Interface mutations in a nanobody designed against RelE

A glutamate on a strand near the target's N terminus lies where the framework, CDR2 and CDR3 of the starting nanobody meet. The target is RelE from Bacteroidota, the mRNA-degrading toxin of the RelBE toxin-antitoxin system. All structures and effects on binding are computed, not measured.

Target sequence: MSFEIFTIPPFDKQLKALSKMYSSIKRDYDELLTELETDPLIGVAIGNQCRKLRMKISSKNKGKSGGGRVIAYVAISKNSVYLLAIYDKSEKETVSEKEISALLKFIED

Starting nanobody, numbered sequentially: EVQLVESGGGVVQPGGSLRLSCVASRIIFSLIRLAWYRQTPGNQRDWLATITSSGTTNYADSVKGRFTVSRDNAKNTVYLQMNSLRPEDTALYYCRDKVSGYWGQGTLVTVSS

Structure prediction before any mutation:
Amino acid sequence: MSFEIFTIPPFDKQLKALSKMYSSIKRDYDELLTELETDPLIGVAIGNQCRKLRMKISSKNKGKSGGGRVIAYVAISKNSVYLLAIYDKSEKETVSEKEISALLKFIED
Amino acid sequence: EVQLVESGGGVVQPGGSLRLSCVASRIIFSLIRLAWYRQTPGNQRDWLATITSSGTTNYADSVKGRFTVSRDNAKNTVYLQMNSLRPEDTALYYCRDKVSGYWGQGTLVTVSS
């Protein structure tokens, strides 16, 4: 069985906002989706079945490690990945446990 | 911005088959990542199937074995072959571009005797 990648409305809104700020976002996100299709467990575990992923923002004047972060929830029992949040690292240092808990409420059940 | 046009919907008897098409235009990227959804009145859109950029497919349990997603990159088209149709498959069928999140307009499938 392969994992399916879903998004939630807050993620969609954040992605749309980033794509207005940086011209490369659709391409950079496309590359991230390619990585997730190969390995849905990339990134660093941060609790609550969530992982923090790196996504470059190619049109930003930073090195390859700069740019964006993505928070993903991996529901292994449902073979599903839900992308919860995406943000520019330079504008947001961390995502709190409270924020993650609120985002998880958009997932069914 | 990407444009998606679904076609191939219609009226079919139970047990019948239909092939839906989703033609994508204005694609910025060379690889298609599309998902099929369906919606009945008063309900959320239900995910049915996805085809990835590499051509890998994924299906919801409700349609696995009856529906097949495929693509023709030369025509920028993704297909949904629907077999063994049932009255509960009656819905408006949409394709969605996974990168942009944009939806097509939908094509209606009615399964009725």

That glutamate, target E4, forms a salt bridge with binder K98 and hydrogen bonds with binder T50 and N58, while framework W47 rests against it and target F6. Binder R33 reaches a helix bearing target D30, L33, T34 and E37. Binder R96 pairs with target D12, and binder V99 lies against target K26.

(1) The variant combining R33->S, T50->V and T52->R ranks far worse than the starting design and has no reliable pose. Serine cannot reproduce the salt bridges from CDR1 to target D30 and E37, and valine lacks the hydroxyl that bonds to target E4. Either loss, or the added bulk at binder position 52, could be responsible.

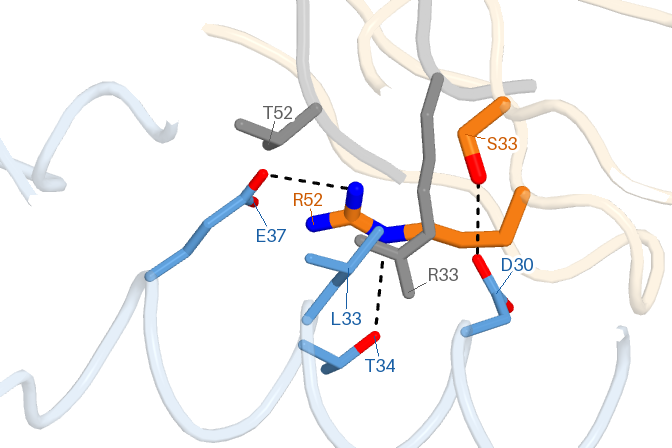
R33->S and T52->R near target D30, L33, T34 and E37, with old side chains gray, new ones orange and target residues blue. Only one of the repeated predictions is pictured each time, with dashes for its possible hydrogen bonds; some don't hold up in repeat predictions, and the text doesn't count them.

(2) Together, F29->E, T50->R and S53->T are predicted to be strongly deleterious. No dependable binding mode emerges. Of the original residues, only T50 steadily touches the target, so arginine may be too long for its place beside target E4, although this mutation is not isolated.

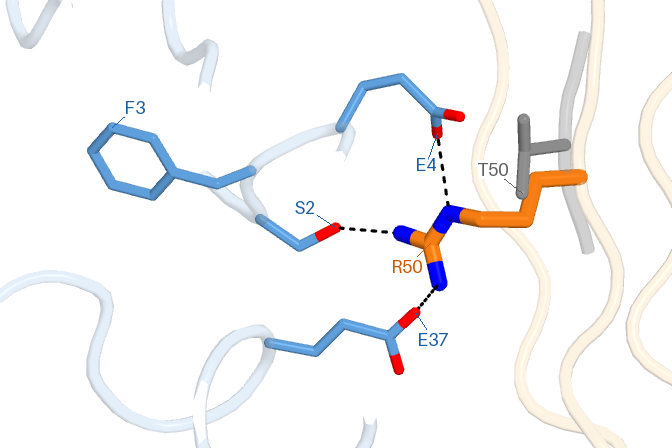
T50->R beside target S2, F3, E4 and E37.

(3) S53->K ranks better than the starting design. The CDR2 serine has no stable partner, whereas lysine reaches target D30 to form a salt bridge, and binder N58 gains a hydrogen bond to target S2. A long, positive side chain appears to suit this acidic helix face. The variant becomes the best design so far.

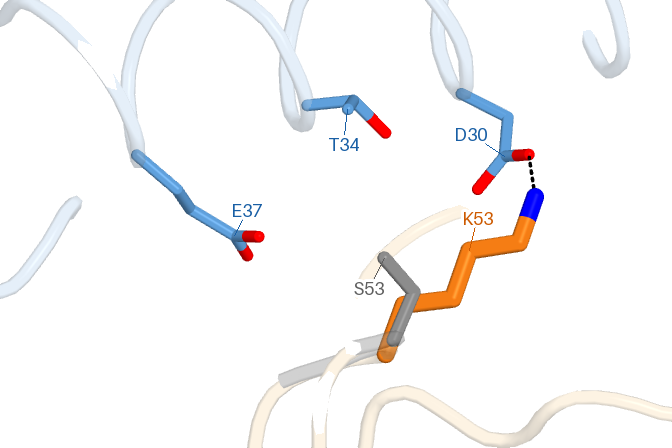
S53->K with target D30, T34 and E37.

(4) Adding R33->M, T52->A and N58->L is predicted to be highly damaging. The nanobody can no longer be placed with confidence. Nonpolar side chains cannot keep the salt bridges of binder R33 or the hydrogen bonds from binder N58 to target S2 and E4, and alanine offers target E37 less surface.

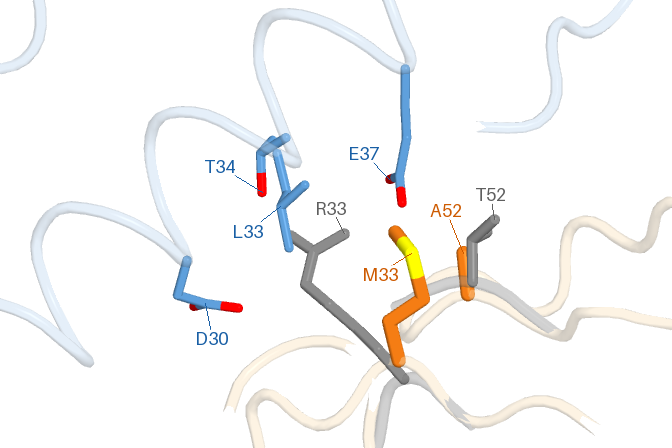
R33->M and T52->A, laid onto the earlier pose, with target D30, L33, T34 and E37.

(5) V99->I, in CDR3, ranks far worse than the best design so far. Isoleucine retains valine's contacts with target K26 and D30 and adds target Y29, but the pose shifts and binder T52 loses its packing against target E37. The extra methylene group may displace the nanobody instead of filling a gap.

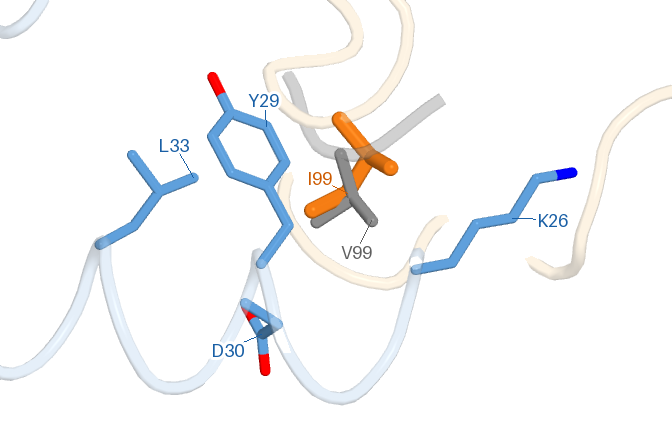
V99->I against target K26, Y29, D30 and L33.

(6) The CDR3 mutations R96->L, K98->W and V99->E are jointly predicted to be very deleterious. They remove the charges that pair with target D12 and E4 and introduce a carboxylate at a position facing target D30. Poorer charge complementarity plausibly explains why the pose becomes uncertain.

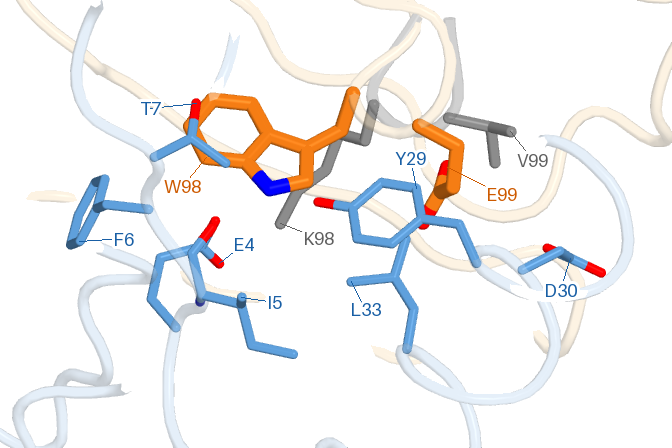
K98->W and V99->E, overlaid on the earlier pose, with target E4, I5, F6, T7, Y29, D30 and L33.

(7) With K98->R, the design ranks worse. Arginine keeps the salt bridge to target E4 and adds one to target E37, but lysine's hydrogen bond to the backbone of target I5 disappears, as does the contact of binder V99 with target D30. The new charge pair apparently does not compensate for the altered fit.

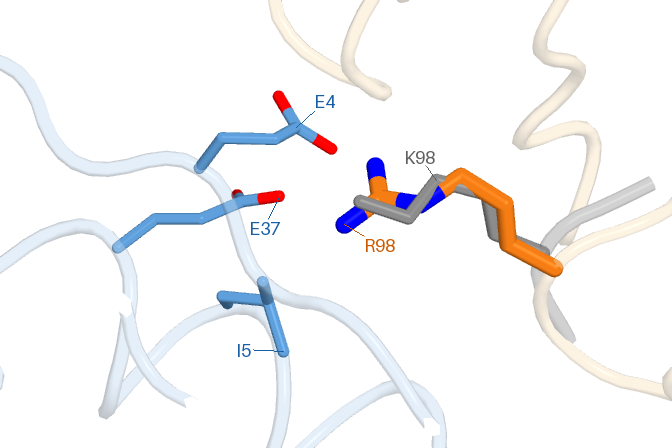
K98->R with target E4, I5 and E37.

(8) R33->T alone is predicted to be severely damaging. Arginine bridges target D30 and E37, hydrogen bonds to target T34 and the D30 backbone, and lies against target L33. Short, neutral threonine yields no trustworthy pose, suggesting that the arginine anchors CDR1 on the helix.

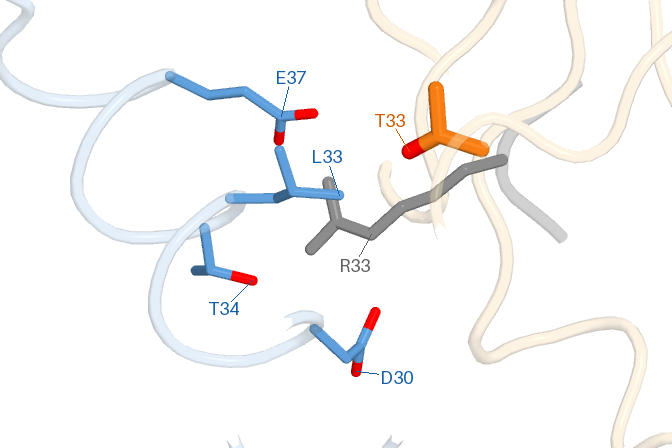
R33->T, placed on the earlier pose, with target D30, L33, T34 and E37.

(9) The K53->H variant ranks far worse. Histidine is shorter than lysine and mostly uncharged, so it probably cannot sustain the salt bridge to target D30. That does not fully explain the lack of a reliable pose, since the starting design docks without this bridge.

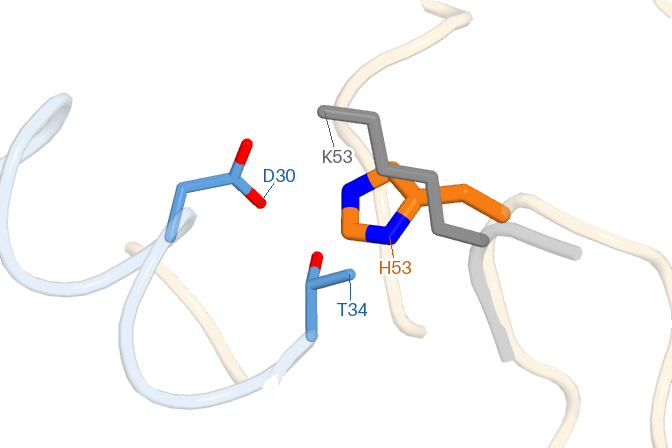
K53->H, laid onto the earlier pose, beside target D30 and T34.

(10) A strongly deleterious effect is predicted for F29->I, R33->Y and V99->Y together. Binder F29 has no steady contact to lose, but bulky, neutral rings replace both the arginine that pairs with target D30 and E37 and the small valine against target K26 and D30. Lost charge and crowding could each leave the pose unresolved, as it is here.

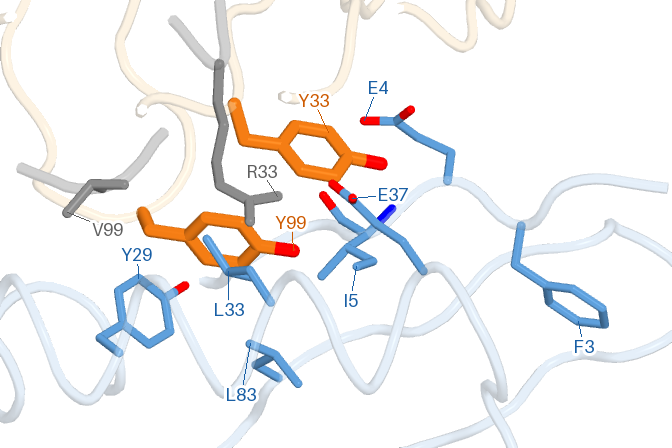
V99->Y and R33->Y, overlaid on the earlier pose, with target F3, E4, I5, Y29, L33, E37 and L83.

(11) Combining F29->Y, T52->A and S100->G gives a variant that ranks worse. Binder position 29 still lacks a stable contact, and position 100 still only grazes target K26. The visible difference is that alanine scarcely reaches target E37, against which threonine packs, though added CDR3 flexibility from glycine could also contribute.

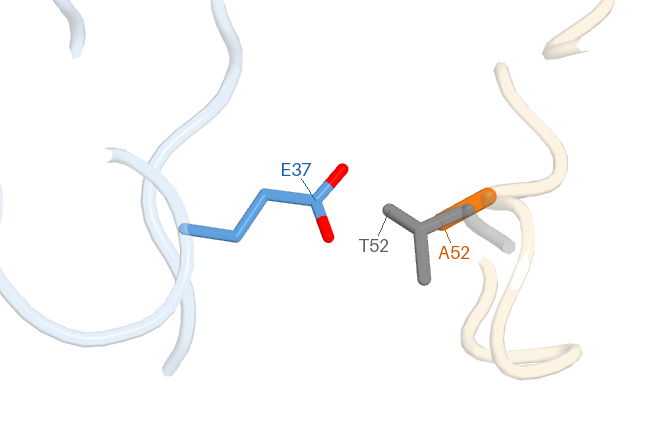
T52->A next to target E37.

(12) V99->L is predicted to be highly damaging. Valine fits against target K26 and D30, whereas leucine gives no convincing placement. As with isoleucine, hydrophobic character is preserved, so the likely problem is size or shape at a closely fitted position.

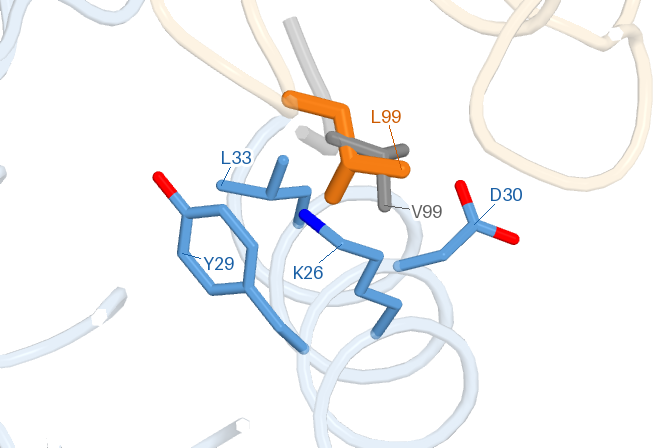
V99->L with target K26, Y29, D30 and L33.

(13) K53->G ranks far worse than the best design so far. The side chain that pairs with target D30 is gone, and the pose is uncertain. Because the starting serine supports an interface without that pairing, glycine may additionally loosen CDR2.

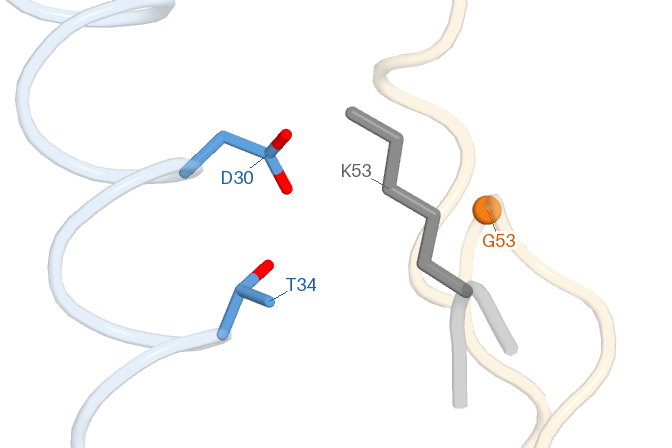
K53->G near target D30 and T34.

(14) R33->K is predicted to be strongly deleterious. The positive charge remains, yet no dependable pose is found. Lysine's amino group probably cannot replace the broad guanidinium group in spanning target D30 and E37 while also hydrogen bonding to target T34.

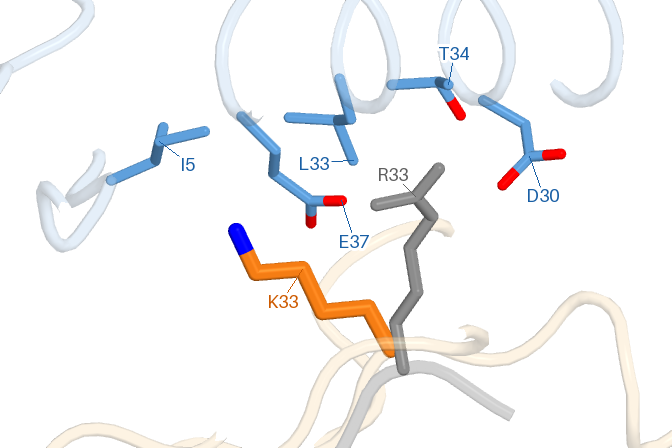
R33->K, placed on the earlier pose, with target I5, D30, L33, T34 and E37.

(15) The variant carrying R33->F, K53->R and N58->Q ranks far worse. Its binding mode is unresolved. Phenylalanine cannot make arginine's polar bonds to the target helix, which may be explanation enough, so little can be inferred about the conservative CDR2 mutations facing target D30, S2 and E4.

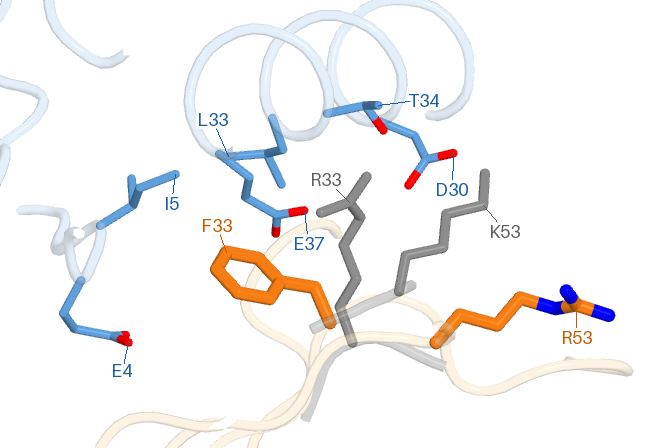
K53->R and R33->F, laid onto the earlier pose, with target E4, I5, D30, L33, T34 and E37.

(16) Together, F29->G, T52->N and N58->I are predicted to be advantageous. Isoleucine packs against target S2 and E4 in place of the former hydrogen bonds, the new asparagine maintains packing against target E37, and glycine, like phenylalanine, makes no steady contact. Binder R96 also gains a hydrogen bond to target T7. Nonpolar packing may serve this part of the target better than hydrogen bonds that compete with water, but no single mutation can be credited. All are carried forward, with K53, as the best design so far.

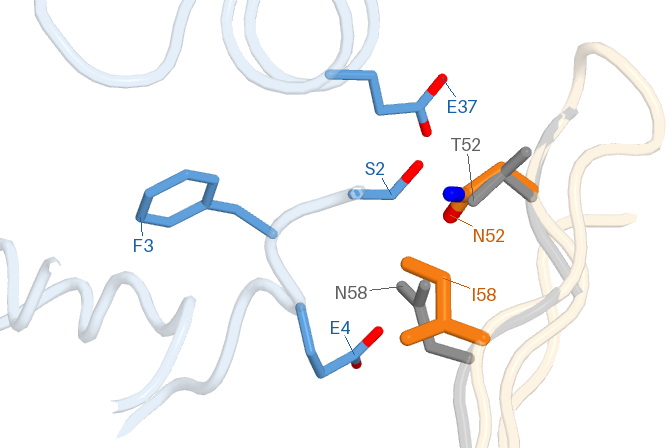
N58->I and T52->N with target S2, F3, E4 and E37.

(17) On this background, R33->I ranks far worse. Isoleucine might suit target L33, but it offers no polar partner to target D30, T34 or E37, and the nanobody has no reliable pose. The revised CDR2 evidently does not make the arginine dispensable.

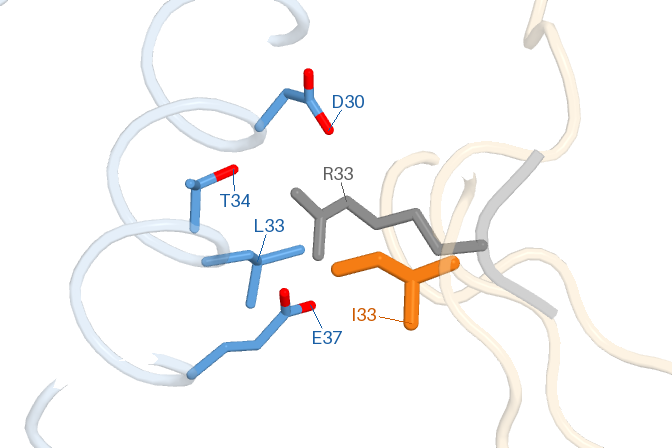
R33->I, overlaid on the earlier pose, with target D30, L33, T34 and E37.

(18) The combination of S30->G, R33->Y and N52->I is predicted to be severely damaging. Binder S30 has no stable target contact, but binder R33 and N52 both meet target E37. The uncertain pose matches every other replacement of R33, so the accompanying mutations cannot be judged separately.

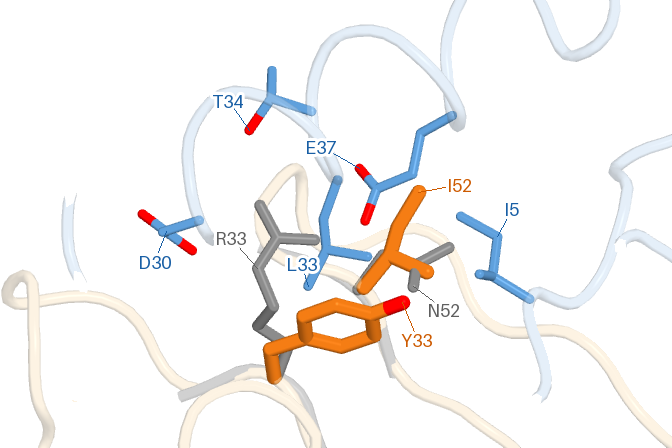
R33->Y and N52->I, placed on the earlier pose, with target I5, D30, L33, T34 and E37.

The best design overall is variant 16, which carries F29->G, T52->N, S53->K and N58->I. It ranks far better than the starting design, and its interface is predicted with confidence.

Final sequence: EVQLVESGGGVVQPGGSLRLSCVASRIIGSLIRLAWYRQTPGNQRDWLATINKSGTTIYADSVKGRFTVSRDNAKNTVYLQMNSLRPEDTALYYCRDKVSGYWGQGTLVTVSS

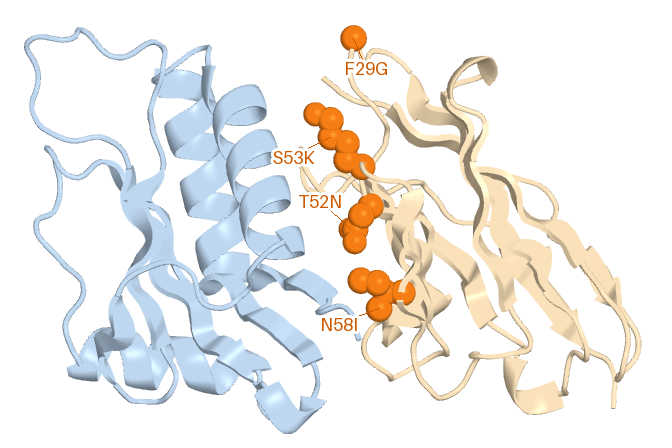
The final complex, with the target pale blue, the binder pale orange and side chains that differ from the start as orange spheres.

The predictions favor a binder that meets this acidic surface with precisely placed positive charges. On the helix, they favor arginine at binder position 33, spanning target D30 and E37, and lysine at 53, paired with target D30. In CDR3, lysine at 98 engages target E4 and the I5 backbone, while arginine at 96, never varied alone, engages target D12 and T7. Around these charges, the favored design has compact V99 against the helix, W47 and T50 on the strand, N52 packed against target E37, and I58 over target S2 and E4, the last two supported only in combination.

The predictions disfavor every tested replacement of binder R33, histidine or glycine at 53, and larger side chains at 99. Preserving charge is not sufficient, since lysine at 33 and arginine at 98 both rank worse, and an added contact appears to be of little use if it disturbs the existing fit.